# Editing an antibody Fv against an AlpA family protein

The target was an AlpA family phage regulatory protein from Burkholderiaceae, possibly one domain of it: MATKVAIAQPAGGASLPTPEALPADGFTRWSGLKAFVPFSRETLRKRELEGRFPRRVHLGSARCAAWPNREIHRWLSDPAGYRAPEAA

The starting Fv, numbered sequentially along each chain: VH: EVQLVESGGGLVKPGGSLRLSCAASGYTFSSYGIHWVRQAPGKGLEWIGYIMTFADIAHYNEKFKTRFTISVDKAKNSAYLQMNSLRAEDTAVYYCTRYDFALIALDYWGQGTLVTVSS VL: DIQMTQSPSSLSASVGDRVTITCRASEDIDDRLAWYQQKPGKVPKLLIYDASSLQTGVPSRFSGTGSGTDYTLTISSLQPEDVATYFCQQLNAFSSTFGQGTKLEIK

Predicted complex (target, then binder):
Amino acid sequence: MATKVAIAQPAGGASLPTPEALPADGFTRWSGLKAFVPFSRETLRKRELEGRFPRRVHLGSARCAAWPNREIHRWLSDPAGYRAPEAA
Amino acid sequence: EVQLVESGGGLVKPGGSLRLSCAASGYTFSSYGIHWVRQAPGKGLEWIGYIMTFADIAHYNEKFKTRFTISVDKAKNSAYLQMNSLRAEDTAVYYCTRYDFALIALDYWGQGTLVTVSS
Amino acid sequence: DIQMTQSPSSLSASVGDRVTITCRASEDIDDRLAWYQQKPGKVPKLLIYDASSLQTGVPSRFSGTGSGTDYTLTISSLQPEDVATYFCQQLNAFSSTFGQGTKLEIK
Repeated sequence: MATKVAIAQPAGGASLPTPEALPADGFTRWSGLKAFVPFSRETLRKRELEGRFPRRVHLGSARCAAWPNREIHRWLSDPAGYRAPEAA
Repeated sequence: EVQLVESGGGLVKPGGSLRLSCAASGYTFSSYGIHWVRQAPGKGLEWIGYIMTFADIAHYNEKFKTRFTISVDKAKNSAYLQMNSLRAEDTAVYYCTRYDFALIALDYWGQGTLVTVSS
Repeated sequence: DIQMTQSPSSLSASVGDRVTITCRASEDIDDRLAWYQQKPGKVPKLLIYDASSLQTGVPSRFSGTGSGTDYTLTISSLQPEDVATYFCQQLNAFSSTFGQGTKLEIK
């Protein structure tokens, strides 16, 4: 699934970093997030509203919802203890 | 070509330990997960656990969590299954398999390595 | 723990028959369901992922349906090479479970 990675890698000349299923930076849509969460999209929304899962952002349009990879990584490392940052 | 090759199986006495290796090749290791699955002779498939190779995070079937440990060495494109306190019922063929996060499925399987736990 | 109950445990059918195999999850698994074929003496092979999507290289006579807790694998016209044991598997981010398997034979 390297092609689902949101962050483009540099081409030519330079040594490319090894692609990861979930890059450290960038954003992941639901289709790429489903493998990393144990619950439905409906349950994800509930946890998100409670601050127990990373908050989605909209990239360009309302239909382009995605989650920040940095926050997904924070959640993966401690799902029970995760708390979303306060909205600024 | 994608290949997964298990090794390290063999005969071991009850109470013993064994480490299985899974050498992966032909694909970008950190883009996929690795599952361990076993099959006792003449029986079905039993899930042991898996590891998110990119994050070094493993999850286990509760049945095995106290005795088995899954790890990876990304530099060697390899995964490992450490099995401790082995019992006769652990006799099985052990498979490593590639987990495709986009499919949410196990798309490539190794040939398996036989572990026999017997006095 | 999510339990997967697969039925029937064995099945005998004729070439050309339509074959169905069912898998029931103890809770809603949100289409996180794969089907595998294991021919005698061989390793398992992925047939269906995401409940209904056909893996590359798998003949179109295989299909998957279902949602929630109830899922079905269908072979529309059984062929001799389809003799195998079939397994369903649920896969979420924290755990996975296989069904018990269905041994399919040709009459």

All structures and changes in binding described here were predicted, not measured.

1. The first variant combined heavy p.Tyr32Phe + p.Tyr99His + p.Ile104Val. Tyr32 had no steady contact, Tyr99 grazed target Ala35, and Ile104, in CDR-H3, packed against target Lys34 and Ala35. With these edits, the modelled complex seemed far more loosely bound. No reliable pose emerged. Shortening Ile104 may have weakened the packing, but the edits could not be separated.

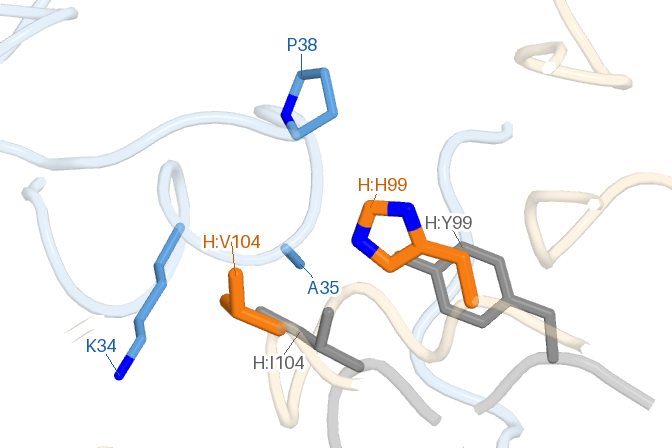
Heavy p.Ile104Val + p.Tyr99His by target Lys34, Ala35 and Pro38, with old side chains gray, new ones orange and target residues blue. The close-ups each come from a single predicted structure, whose polar contacts are dashed; the description keeps to bonds found in a majority of the models.

2. Heavy p.Phe54Asn replaced a CDR-H2 ring that lay against target Glu20, Ala21, Leu22, Phe36 and His73. With it introduced, predicted affinity fell sharply. The binder could not be placed with confidence, probably because a small polar amide could not cover this largely nonpolar patch.

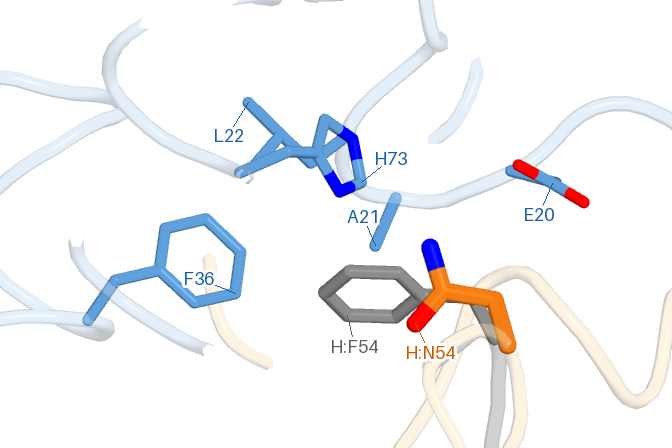
Heavy p.Phe54Asn, overlaid on the earlier pose, by target Leu22, Phe36 and His73.

3. Heavy p.Ala102Ser added a hydroxyl at a CDR-H3 position with no steady target contact. The short version: likely better binding, making this variant the current lead. Serine formed no lasting contact either, so the contacts did not explain the gain.

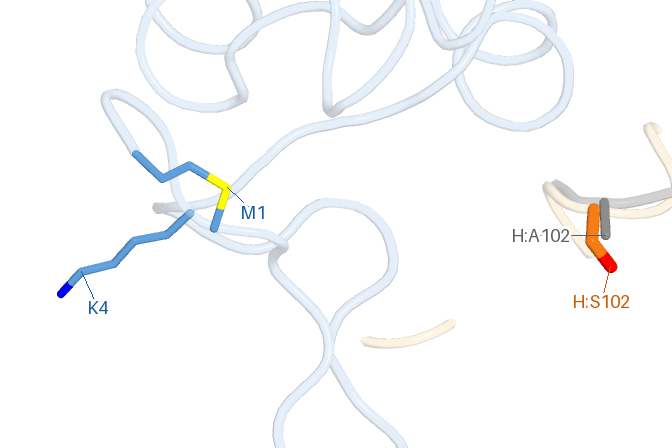
Heavy p.Ala102Ser with target Met1 and Lys4.

4. Next came heavy p.Ser31Asn + p.Gly33Ala with light p.Asn92Leu. Ser31 hydrogen-bonded to the backbone of target Pro19, Gly33 had no steady contact, and Asn92 rested on target Pro38. Judged against the current lead, the set conferred improved predicted binding and was carried forward.

Asn31 bonded to the backbone of target Thr18 and Pro19 and packed against Glu20, while Ala33 stayed out of contact. Leu92 remained on Pro38, whose nonpolar ring plausibly suited it. Light Ala93 gained a backbone-to-backbone hydrogen bond with target Val37, and light Phe94 reached target Leu76, although heavy Thr28 and Ser30 lost contacts with the target's Thr18–Ala21 loop. No single edit could be credited.

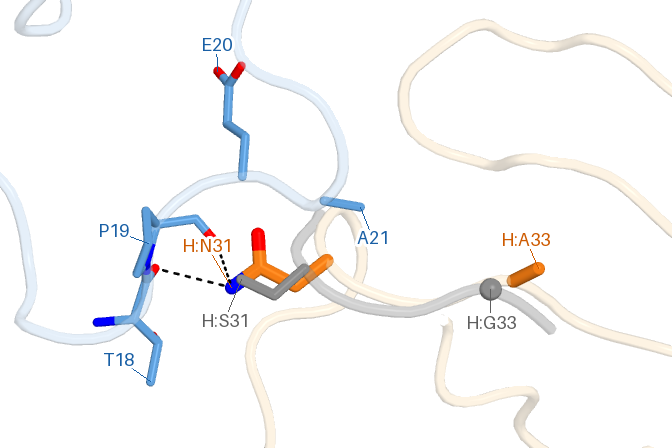
Heavy p.Ser31Asn + p.Gly33Ala by target Thr18, Pro19, Glu20 and Ala21.

5. Light p.Ala93Trp enlarged a CDR-L3 residue that sat against target Phe36 and Val37 and shared the backbone bond with the latter. This variant performed far worse than the current lead in the prediction. It had no dependable pose; where backbones approached so closely, there was probably no room for an indole.

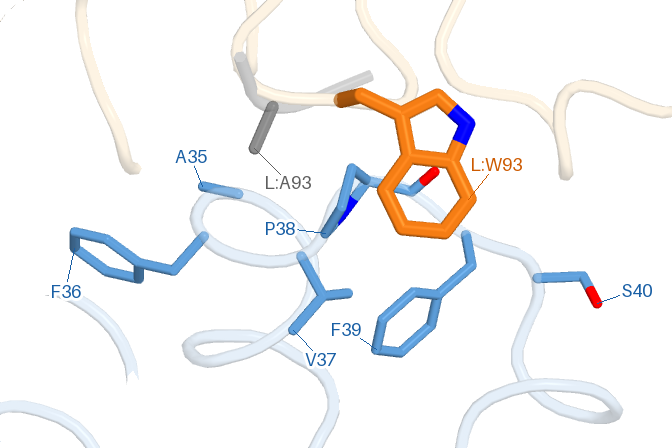
Light p.Ala93Trp, overlaid on the earlier pose, by target Phe36, Val37 and Pro38.

6. Light p.Asp30Ser removed a charge from a CDR-L1 residue whose backbone hydrogen-bonded to target Lys34. With this edit, the modelled complex seemed about as tightly bound, and the current lead stayed. Serine only brushed target Lys34 and Ser40, suggesting that neither the carboxylate nor that bond was essential.

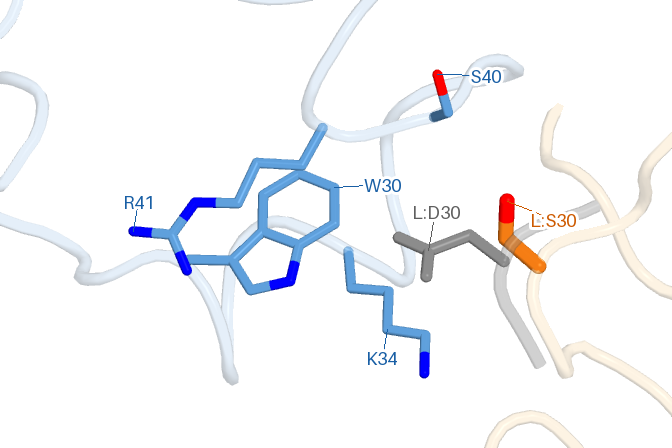
Light p.Asp30Ser by target Trp30, Lys34, Ser40 and Arg41.

7. Light p.Arg32Ser + p.Ala93Asp + p.Phe94Glu changed two loops. Arg32 packed on target Lys34 and hydrogen-bonded to the backbone of Lys34, Val37 and Phe39. Ala93 adjoined target Phe36 and Val37, and Phe94 covered target Pro38, Trp75, Leu76 and Pro79. With these introduced, computed affinity fell steeply. No credible pose remained. Losing the arginine's bonds and pressing carboxylates onto nonpolar surface could each have contributed.

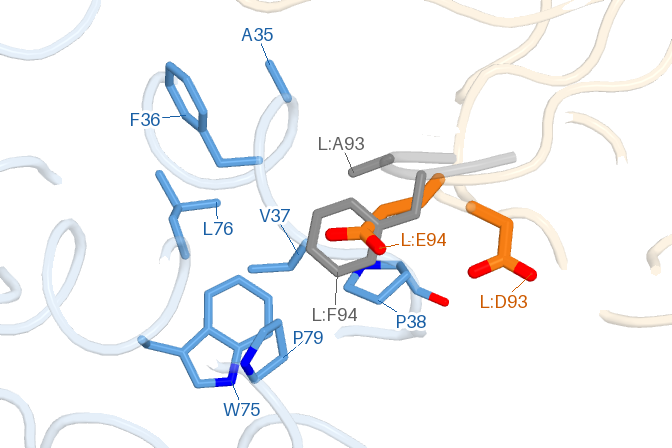
Light p.Phe94Glu + p.Ala93Asp, overlaid on the earlier pose, by target Phe36, Pro38 and Trp75.

8. Heavy p.Ile104Glu accompanied light p.Asp30Gln + p.Leu92Val. On the target, Ile104 touched Lys34 and Ala35, Asp30 bonded to Lys34, and Leu92 touched Pro38. The short version: likely much worse binding. The pose was unresolved. Although glutamate can pair with lysine, this spot may have needed nonpolar packing instead; the light edits may also have mattered.

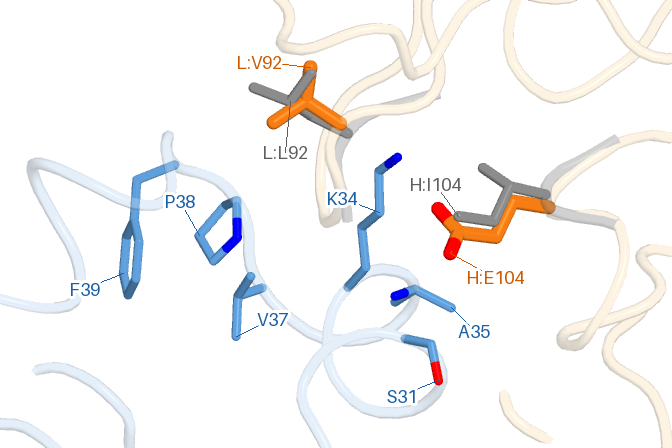
Heavy p.Ile104Glu and light p.Leu92Val, overlaid on the earlier pose, by target Lys34, Ala35 and Pro38.

9. Heavy p.Phe54His came with light p.Asp30Tyr + p.Leu92Tyr. Phe54 now met target Leu22, Phe36 and His73, while Asp30 and Leu92 held target Lys34 and Pro38, respectively. Against the current lead, the edits conferred greatly diminished predicted binding. Placement was uncertain. Histidine was perhaps too small and polar, or the tyrosines too bulky.

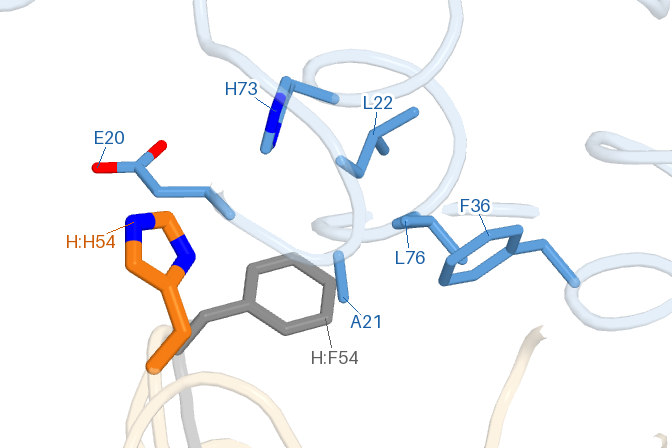
Heavy p.Phe54His, overlaid on the earlier pose, by target Leu22, Phe36 and His73.

10. Heavy p.Phe54Val + p.Ile57Asn was joined by light p.Ala93Asn. Phe54 and Ala93 both touched target Phe36, and Ile57 packed against target Leu76. In the model, this variant performed much worse than the current lead. No convincing pose appeared, possibly because three nonpolar contacts became smaller or more polar at once.

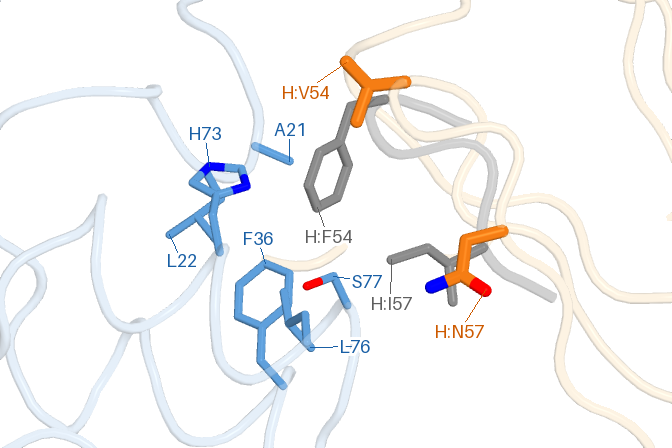
Heavy p.Phe54Val + p.Ile57Asn, overlaid on the earlier pose, by target Phe36, His73 and Leu76.

11. Light p.Arg32Asn altered only the residue that bonded to the backbone of target Lys34, Val37 and Phe39. With it, the predicted complex seemed far more loosely bound. The pose could not be trusted. Asparagine can donate hydrogen bonds, but presumably lacked the reach and the broad guanidinium group to engage several carbonyls together.

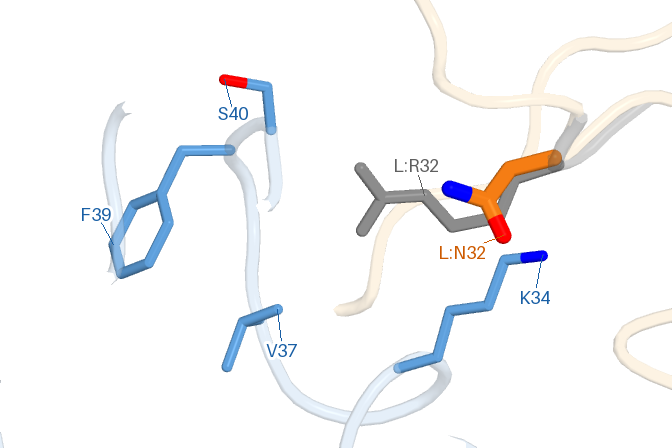
Light p.Arg32Asn, overlaid on the earlier pose, by target Lys34, Val37 and Phe39.

12. Heavy p.Ile57Leu was paired with light p.Asp31Thr + p.Arg32His. Ile57 lay on target Leu76, Asp31 skimmed target Lys34, and Arg32 held its backbone partners. With these introduced, expected affinity dropped heavily. There was no reliable pose. Given variant 11, losing the arginine was the likeliest cause.

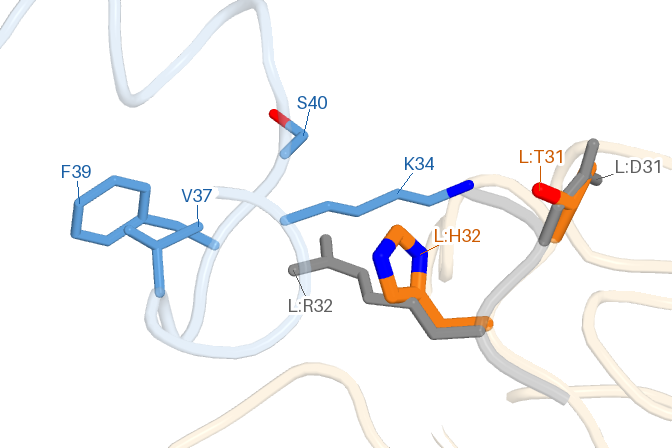
Light p.Arg32His + p.Asp31Thr, overlaid on the earlier pose, by target Lys34, Val37 and Phe39.

13. Heavy p.Met52Arg went with light p.Asp31Glu + p.Arg32Tyr. Met52 packed against target Phe36 and Leu76, while Asp31 and Arg32 flanked target Lys34. The short version: likely far worse binding. The binder found no clear position. Tyrosine probably could not reproduce the arginine's bonds, and a charge at heavy 52 may have clashed with its nonpolar surroundings.

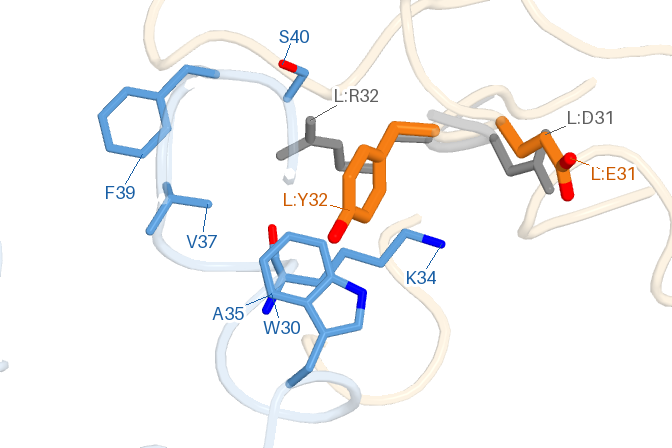
Light p.Arg32Tyr + p.Asp31Glu, overlaid on the earlier pose, by target Lys34, Val37 and Phe39.

14. Light p.Leu92Phe put a ring where leucine touched target Pro38. Judged against the current lead, it conferred markedly diminished predicted binding. Phe92 reached both Pro38 and Phe39 of the target, but neighboring Ala93 lost its packing on Phe36 and its bond to Val37. Light Asp30 traded its bond to target Lys34 for contact with Ser40. The added bulk apparently displaced CDR-L3 from its close fit.

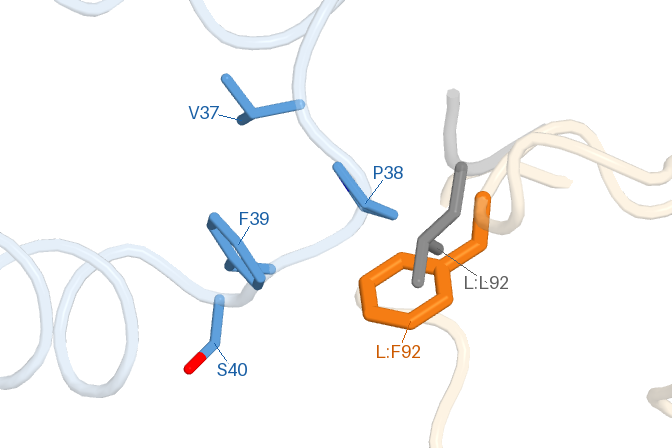
Light p.Leu92Phe by target Val37, Pro38 and Phe39.

15. Heavy p.Phe54Ile + p.Phe101Leu was combined with light p.Asp50Glu. On the target, Phe54 touched Leu22, Phe36 and His73, Phe101 touched Ala21, Ala35 and Phe36, and Asp50 formed a salt bridge with Lys34. This variant was predicted to perform far worse than the current lead.

The pose shifted: Ile54 touched target Thr18 instead, and Leu101 lost Ala21, though Glu50 kept the salt bridge. Heavy Ala55 gained target Pro17, while heavy Met52 lost Leu76 and light Asp30 its bond to Lys34. Aliphatic side chains seemed poor substitutes for the two rings.

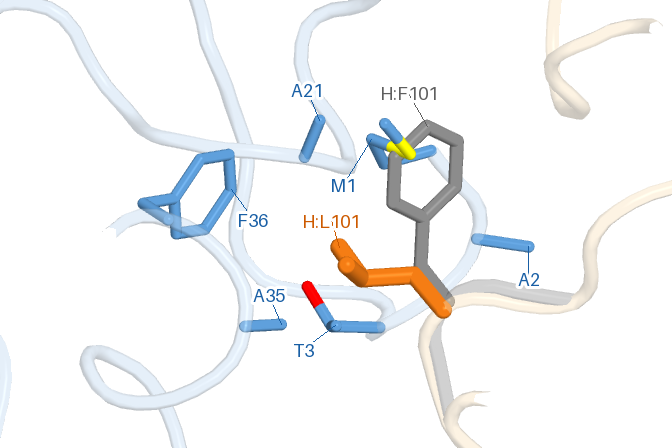
Heavy p.Phe101Leu, with the old binder overlaid on the new pose, by target Ala21, Ala35 and Phe36.

16. Heavy p.Phe54Leu + p.Phe101Val + p.Ile104Thr shrank both rings touching target Phe36 and the residue on target Lys34 and Ala35. With these edits, the computed complex seemed much more loosely bound. No firm pose emerged, plausibly because too much nonpolar surface was gone.

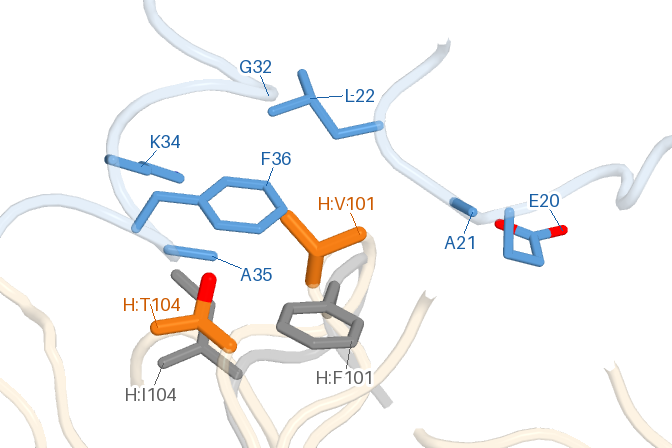
Heavy p.Phe101Val + p.Ile104Thr by target Ala21, Lys34, Ala35 and Phe36.

17. Heavy p.Thr53Val + p.Ile57Leu came with light p.Asp28Asn. Thr53 had no steady contact, Ile57 packed against target Leu76, and Asp28 grazed target Ser40. With these introduced, predicted affinity rose, and the variant became the current lead. Val53 stayed out of contact and Leu57 only brushed Leu76, but Asn28 settled against Ser40, and light Asp30 gained a hydrogen bond to the backbone of target Arg41. A closer CDR-L1 fit may have helped, though no edit was isolated.

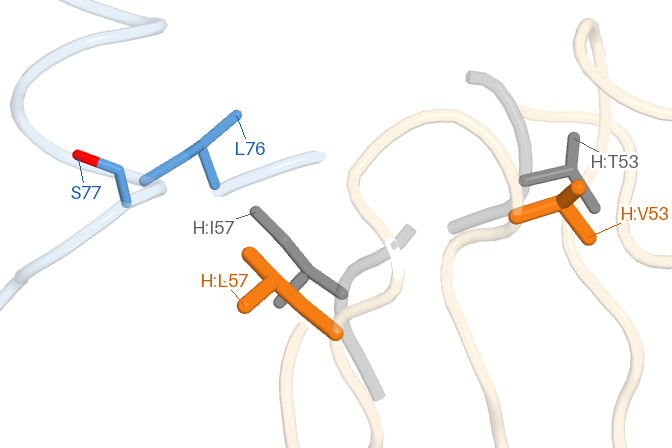
Heavy p.Ile57Leu + p.Thr53Val by target Leu76 and Ser77.

Variant 17 was the best overall, with a confidently modelled interface and far better predicted binding than the start. It carried heavy p.Ser31Asn + p.Gly33Ala + p.Thr53Val + p.Ile57Leu + p.Ala102Ser and light p.Asp28Asn + p.Asn92Leu.

Its sequence: VH: EVQLVESGGGLVKPGGSLRLSCAASGYTFSNYAIHWVRQAPGKGLEWIGYIMVFADLAHYNEKFKTRFTISVDKAKNSAYLQMNSLRAEDTAVYYCTRYDFSLIALDYWGQGTLVTVSS VL: DIQMTQSPSSLSASVGDRVTITCRASENIDDRLAWYQQKPGKVPKLLIYDASSLQTGVPSRFSGTGSGTDYTLTISSLQPEDVATYFCQQLLAFSSTFGQGTKLEIK

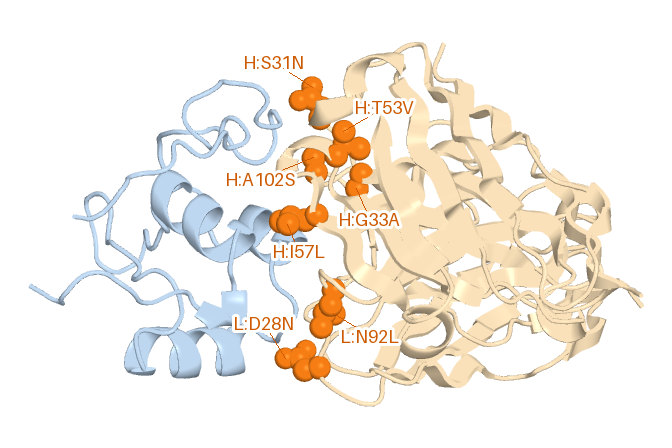
The final complex, with the target pale blue, the binder pale orange and side chains differing from the start as orange spheres.

The predictions favored a binder that gripped the target's Lys34–Phe39 stretch from both chains. The clearest preferences, each supported by a lone edit, were phenylalanine at heavy 54 against target Phe36 and His73, arginine at light 32 for the target backbone, a small residue at light 93, and leucine over phenylalanine at light 92.

Less directly, they favored nonpolar side chains at heavy Met52, Phe101 and Ile104 and at light Phe94, which covered target Pro38, Trp75, Leu76 and Pro79, along with an acid at light 50 for target Lys34. Gains came from modest edits around this core. The changes to avoid were replacing light Arg32, shrinking the aromatic contacts, putting charge on nonpolar patches and crowding CDR-L3.